Interviewer: How does a small helical binder cover exposed hydrocarbon while accommodating the charges and backbone groups around it? That is the problem at this site on the SynChlorMet cassette protein ScmC from Victivallales.

The target sequence is: MRREREKTGMPPPLCELSLLYREICRKLLFHDGMVFHASVVAVANRAYGFTAPSGTGKSTHAAQWRLKFDSAAVMVNDDKPLLRFVGGEFRAYGTPWCGKEGLQTPVSAPLRGIAVLERAAANRIERVSASAALPAILNQTLRPEGAEEMDRLLTLCDRLVRTVPLYRLSCLPNRAAADLAYETMRFGG

The starting 66-residue minibinder is: EKFSEFLKILSKLNGKPSKQAIAYLEQILEILGDDFTKKELKLLAKSFSWIFENSDKTKKFFEKLP

Computed backbone of the complex, before any changes:
């Protein structure tokens, strides 16, 4: 606590929150769960994830899903959902660790797919292989310090890319991108 | 049980956690079960309550976490 505050200049409550967050993330790895950097929206009790490096537009794209579906869309979490393998499938969970827009809900839903976003001049979505997606997926996880924790993370990421449909979504920040993504991802295609 | 023990801890806190904080606490305790010591349960309850009481500060902070 004091050492962390002295190094970062954080107020004591924020230091405690940072340490708790990291410890919860560590414990979750022993329960087949990991926090993942994404915006997750649920429609008809199925969760759709959008991930990218910061500033690429994951929250902007998720906002188009909320405009498209209005009250039928649930924002599960806009920055740090929990992904957990339970009952033979991944589920996405809301967490208290959201982005600056404060969009989170304490719900969960089966994870239908994850799209890795990039900016483009026209909207395009393609299914991608596990091997092609794995680096992007790993880059969006919290890397633990322990060897066993790291092994569990890698195993969980490998399972994620093998069991959840993965896409590259090249898109404009518009409704047509959400239409295209939904029609493709809802069918697993 | 674990949740009953946790509810006793909540009842001793100064001020009740919000419904939102309780929902997230229930979710994490369902997943992690007995992984928390009593000291950690107290910290968990206080921290989740503080997050939602101070959401403007915590949103900016959590955005910067890895």

Designer: Its helices lie against a leucine-rich target helix and neighbouring loops. Every structure and binding effect here comes from a model, with nothing measured by assay.

Interviewer: Is the binder's Ser47Lys candidate stronger than the starting design?

Designer: No, it is predicted to be far weaker. Ser47, in the third helix, grazes target Leu17 and Leu20. With lysine, no reliable binding pose emerges; a long, charged chain probably suits those leucines poorly.

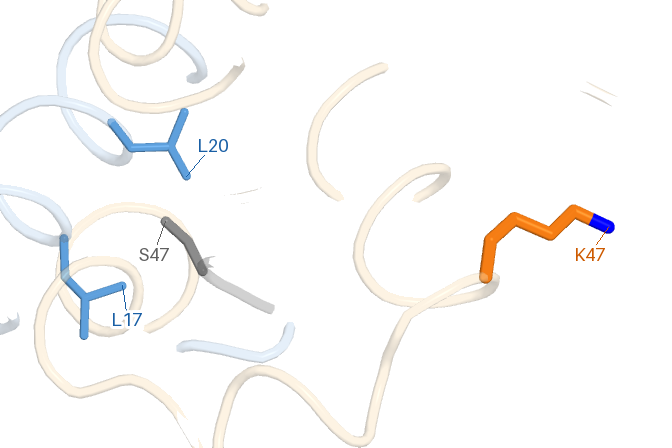
Ser47Lys overlaid on the earlier pose, with the old side chain gray, the new orange, and target Leu17 and Leu20 blue. In every panel, a dashed line is a polar contact in that particular model; some don't hold up in repeat predictions, and the text doesn't count them.

Interviewer: Does Phe62Tyr improve or worsen binding?

Designer: It worsens predicted binding. This fourth-helix residue keeps target Trp97 but loses Leu17 and a backbone hydrogen bond to Lys80. The added hydroxyl may be awkward in nonpolar surroundings.

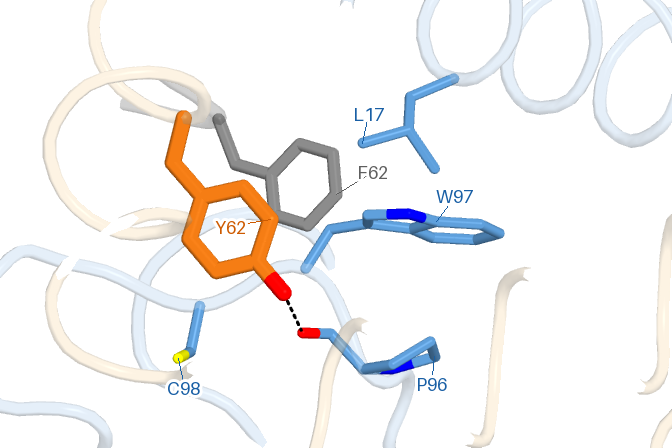
Phe62Tyr beside target Leu17, Pro96 and Trp97.

Interviewer: After Leu32Glu, does the binder hold on more or less avidly?

Designer: Far less, the model suggests. Leu32, in the second helix, rests against target Lys27, Leu28 and His31. Glutamate leaves the pose uncertain, probably because burying its charge costs more than the nearby lysine repays.

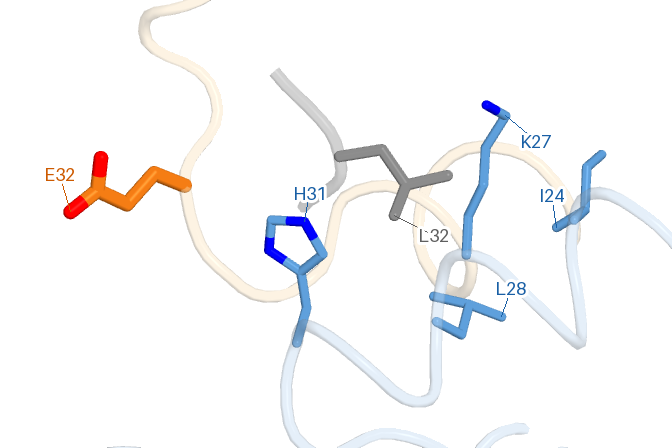
Leu32Glu overlaid on the earlier pose, near target Lys27, Leu28 and His31.

Interviewer: Is a candidate combining Leu43Phe, Phe61His and Phe62Leu stronger?

Designer: No, weaker by prediction. Phe43 meets target Glu16 and Leu20. His61 hydrogen-bonds to target Leu14 and Ser18 but loses Met10, while Leu62 loses target Leu17 and Trp97. Lost nonpolar contact may outweigh the gains, though no substitution is isolated.

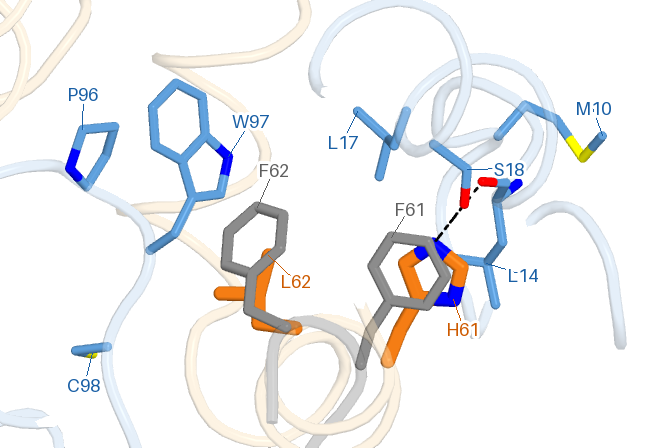
Phe61His and Phe62Leu near target Met10, Leu14, Ser18 and Trp97.

Interviewer: Does Phe61Gln alone help or hurt?

Designer: It hurts predicted binding. The fourth-helix ring covers target Met10, Leu14 and Ser18, whereas glutamine keeps only Leu14. That patch seems to prefer a broad hydrophobic face.

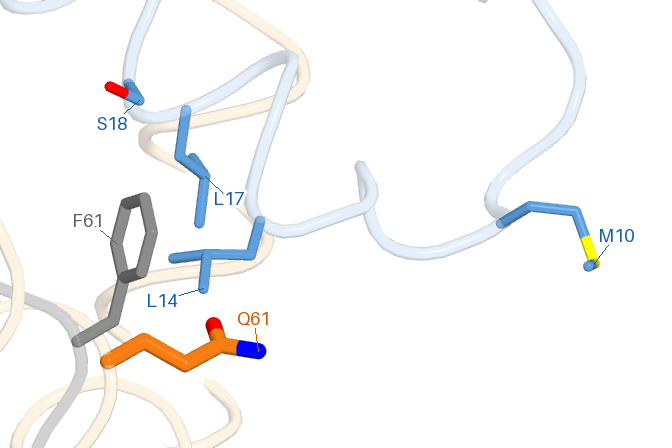
Phe61Gln beside target Met10, Leu14 and Ser18.

Interviewer: Is binding more or less avid after Trp50Tyr?

Designer: More avid, the model says, so this becomes the best design so far. The smaller third-helix ring retains target Pro13 and Leu17 and releases Leu14. It may fit more comfortably, but the contacts don't explain the gain.

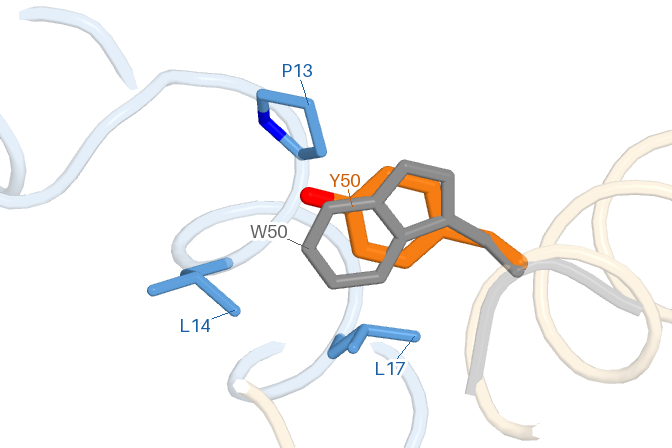
Trp50Tyr beside target Pro13, Leu14 and Leu17.

Interviewer: Does adding Phe6Leu, Ser47Asn and Lys59Arg make a stronger binder?

Designer: Yes, in prediction, and all three carry forward alongside Tyr50. Position 6 stays off the interface. Asn47 hydrogen-bonds to target Glu16 and nestles against Leu17 and Leu20, while binder Lys46 gains a salt bridge to that glutamate. Arg59 spans the target loop from Cys98 to Gly102, where lysine touches only Lys100 and Gly102. Either interface substitution could contribute.

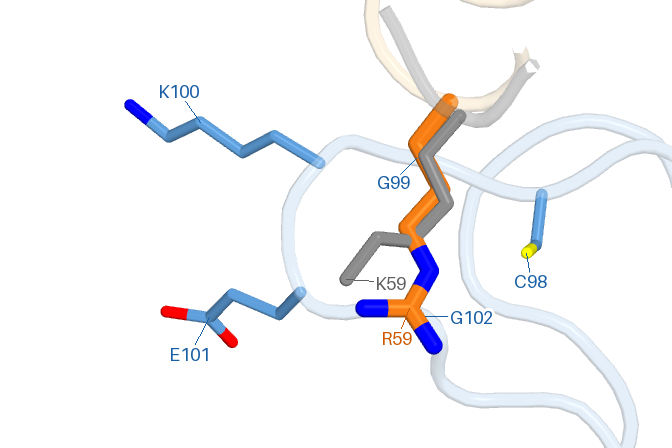
Lys59Arg along the target loop from Cys98 to Gly102.

Interviewer: Does Leu43Phe by itself improve on the best design so far?

Designer: It worsens predicted binding. The third-helix ring keeps target Glu16 and adds Leu20, but binder Ile28 loses target Ile24. Extra bulk may shift the helices unfavorably.

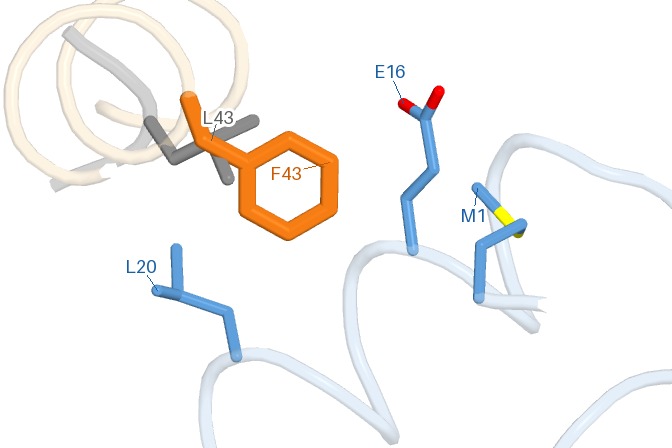
Leu43Phe beside target Glu16 and Leu20.

Interviewer: After Leu43Phe, Ala45Tyr and Phe62Leu together, is binding more or less avid?

Designer: Far less, by prediction, with no dependable pose. Ala45 makes no lasting target contact, so tyrosine might disturb the binder's own packing, but the combination obscures the cause.

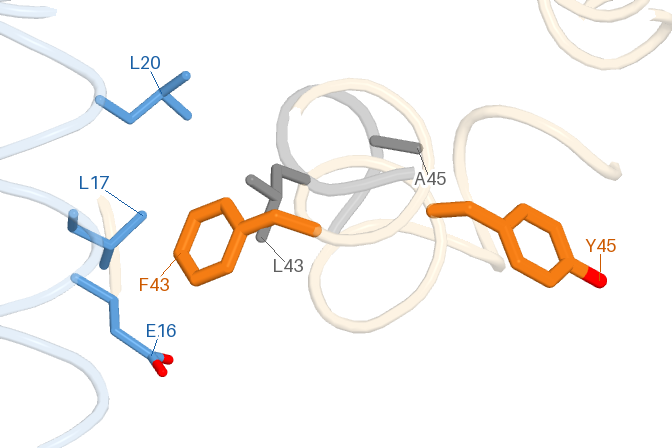
Leu43Phe and Ala45Tyr, with target Glu16, Leu17 and Leu20.

Interviewer: Is the Gln20Lys, Lys39Glu and Phe62Leu candidate stronger?

Designer: No, it is modelled as weaker. Binder Lys20 gains a hydrogen bond to the target's Gln104 backbone, and Glu39 stays off the interface. Leu62 keeps target Trp97 and reaches Tyr21, but loses Leu17 and the backbone bond to Lys80. The responsible substitution is unclear.

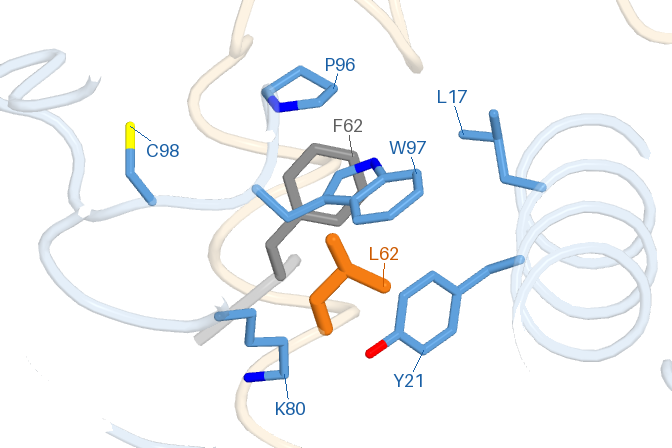
Phe62Leu among target Leu17, Tyr21, Lys80 and Trp97.

Interviewer: Do Pro17Ala, Arg59Lys and Phe61Lys improve or worsen things?

Designer: They worsen predicted binding. Binder position 17 makes no lasting contact either way. Lys59 keeps only Cys98 and Gly102 of the target loop, and Lys61 hydrogen-bonds to target Ser18 but abandons Met10. Both patches lose coverage, and either could matter.

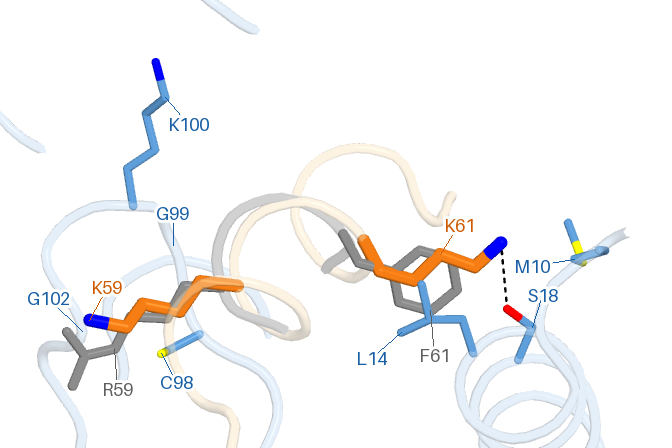
Arg59Lys and Phe61Lys near target Met10, Ser18, Cys98 and Gly102.

Interviewer: More or less avid after Arg59Tyr?

Designer: Far less, the model indicates. Tyrosine touches only target Gly99 and Lys100. Arginine's flexible stem and flat, charged tip probably follow this loop better than a rigid ring does.

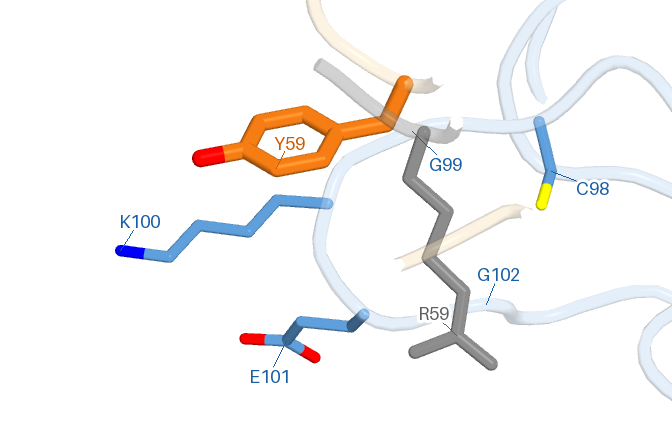
Arg59Tyr beside the target loop from Cys98 to Gly102.

Interviewer: Is Asn47Phe stronger than the best design so far?

Designer: No, predicted weaker. The ring adds contact with target Pro13 but forfeits the hydrogen bond to Glu16. Considering lysine's result too, I infer that a compact polar residue suits this position.

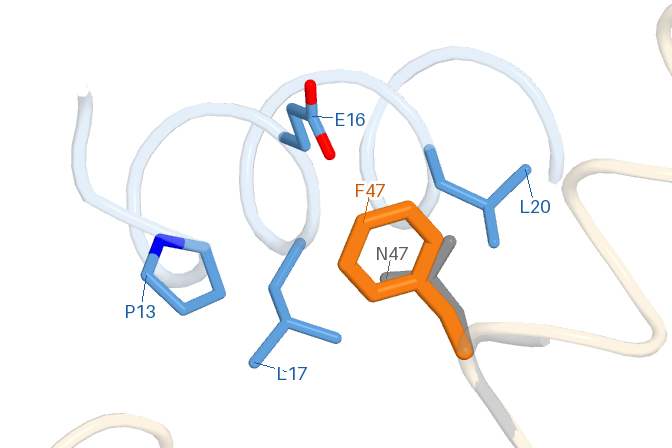
Asn47Phe beside target Pro13, Glu16, Leu17 and Leu20.

Interviewer: Does Phe62Leu alone improve or worsen binding?

Designer: Neither; it looks neutral in the model, so Phe62 stays. Leucine loses target Leu17 but keeps Trp97 and the backbone bond to Lys80. Tyrosine loses Leu17 too, so its hydroxyl or the missing bond more plausibly explains its penalty.

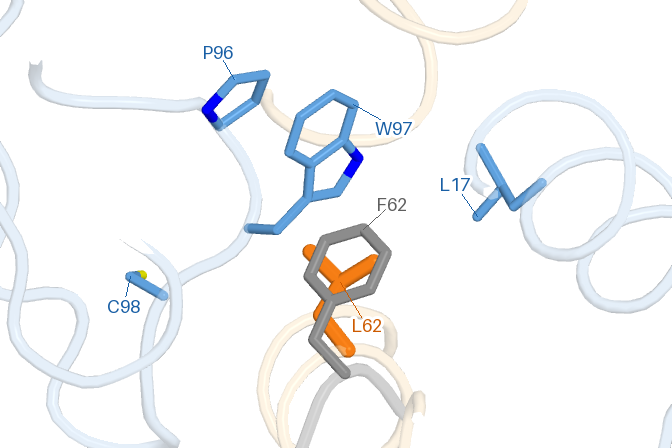
Phe62Leu beside target Leu17, Pro96 and Trp97.

Interviewer: And after Phe61Lys alone, more or less avid?

Designer: Less avid, by prediction. Like glutamine, lysine retains only target Leu14, and binder Phe48 also loses target Ile24, Pro96 and Trp97. The Phe61 ring may help seat the wider interface.

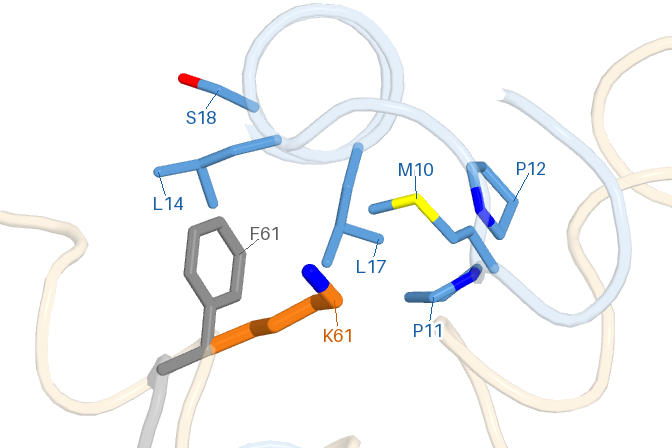
Phe61Lys near target Met10, Leu14 and Ser18.

Interviewer: Is the Tyr24Phe candidate stronger?

Designer: No, predicted equivalent, so Tyr24 remains. This second-helix ring still lies against target Gly94 to Pro96 and Gln104 to Pro106, although its hydrogen bonds to Thr95, Gln104 and Thr105 vanish. Those bonds may only repay the cost of removing water from the hydroxyl.

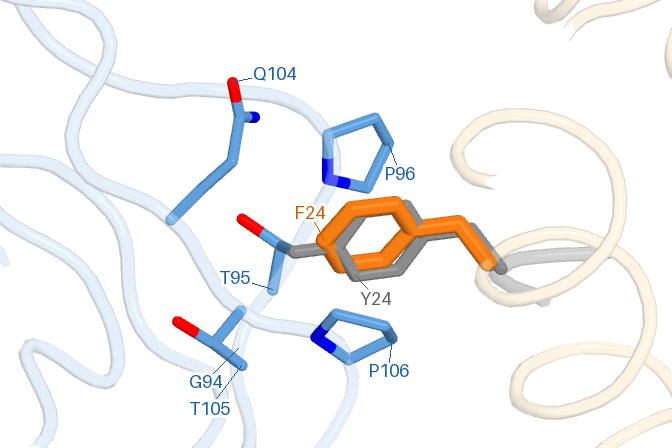
Tyr24Phe against target Gly94 to Pro96 and Gln104 to Pro106.

Interviewer: Does Asp35Ser help or hurt?

Designer: Neither, the model suggests, and Asp35 stays. At the second helix's end, serine loses some packing but preserves the hydrogen bond to target His31 and the backbone bond to Lys27. The charge appears dispensable.

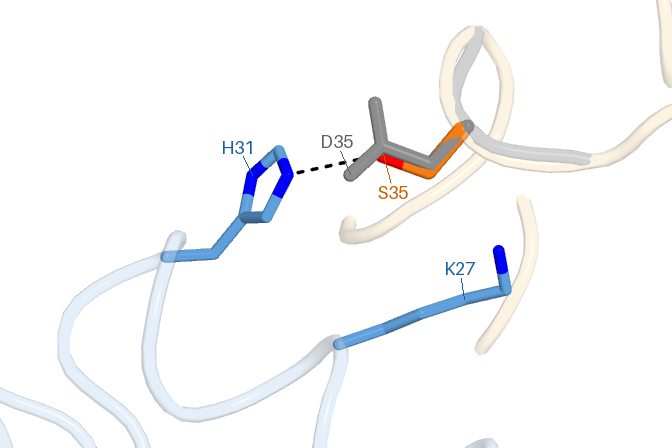
Asp35Ser beside target Lys27 and His31.

Interviewer: After Leu43His, Leu65Asp and Pro66Ala, is binding more or less avid?

Designer: Far less, as computed. His43 still touches target Glu16, but the binder's tail loses its packing against target Tyr21 and Leu142 and its backbone bonds to Tyr21 and Lys80. Tail detachment is a plausible cause, though the substitutions aren't separated.

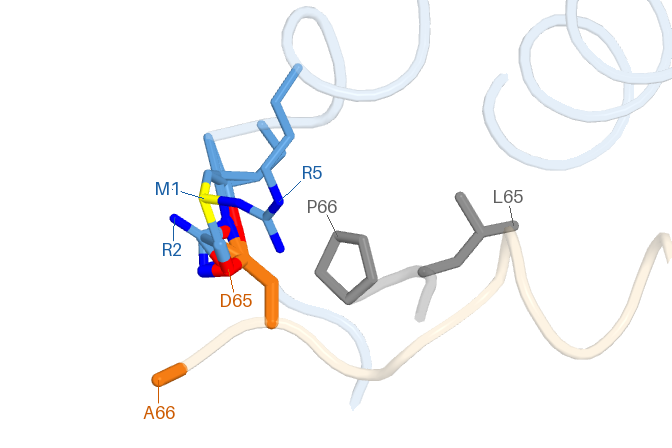
Leu65Asp and Pro66Ala, with the old binder overlaid on the new pose, near target Met1, Arg2 and Arg5.

Interviewer: Which design comes out best overall?

Designer: The one carrying Phe6Leu, Ser47Asn, Trp50Tyr and Lys59Arg, with a confidently modelled interface and stronger predicted binding than the start.

Its sequence is: EKFSELLKILSKLNGKPSKQAIAYLEQILEILGDDFTKKELKLLAKNFSYIFENSDKTRKFFEKLP

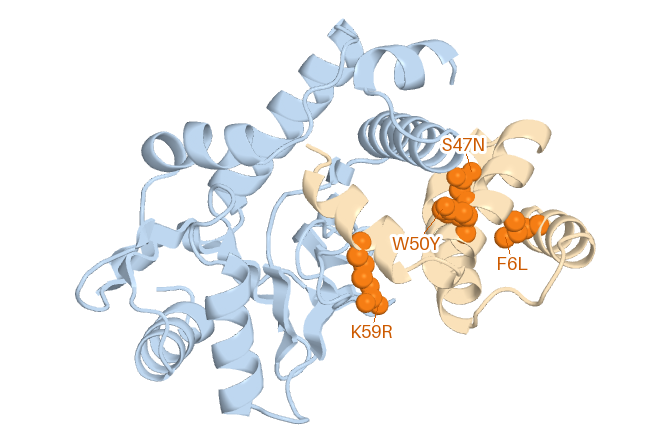
The final complex, with the target pale blue, the binder pale orange and the substituted side chains as orange spheres.

Interviewer: What does this target want from a binder?

Designer: The predictions favor hydrophobic coverage, with polar groups where they have partners. On the binder, that means leucine at 32, phenylalanine at 61, phenylalanine or leucine at 62, and tyrosine over tryptophan at 50. Either ring serves at 24, and aspartate or serine at 35. They favor compact, hydrogen-bonding Asn47 beside target Glu16 and Arg59 along the target's Cys98 to Gly102 loop. Binder Phe48 and Ile51 pack centrally but are never varied, and the Leu65 and Pro66 tail looks worth keeping.

They disfavor glutamate at binder position 32, lysine at 47, polar replacements at 61, phenylalanine at 43 or 47, and tyrosine at 59 or 62. An added contact or hydrogen bond does not by itself ensure better predicted binding.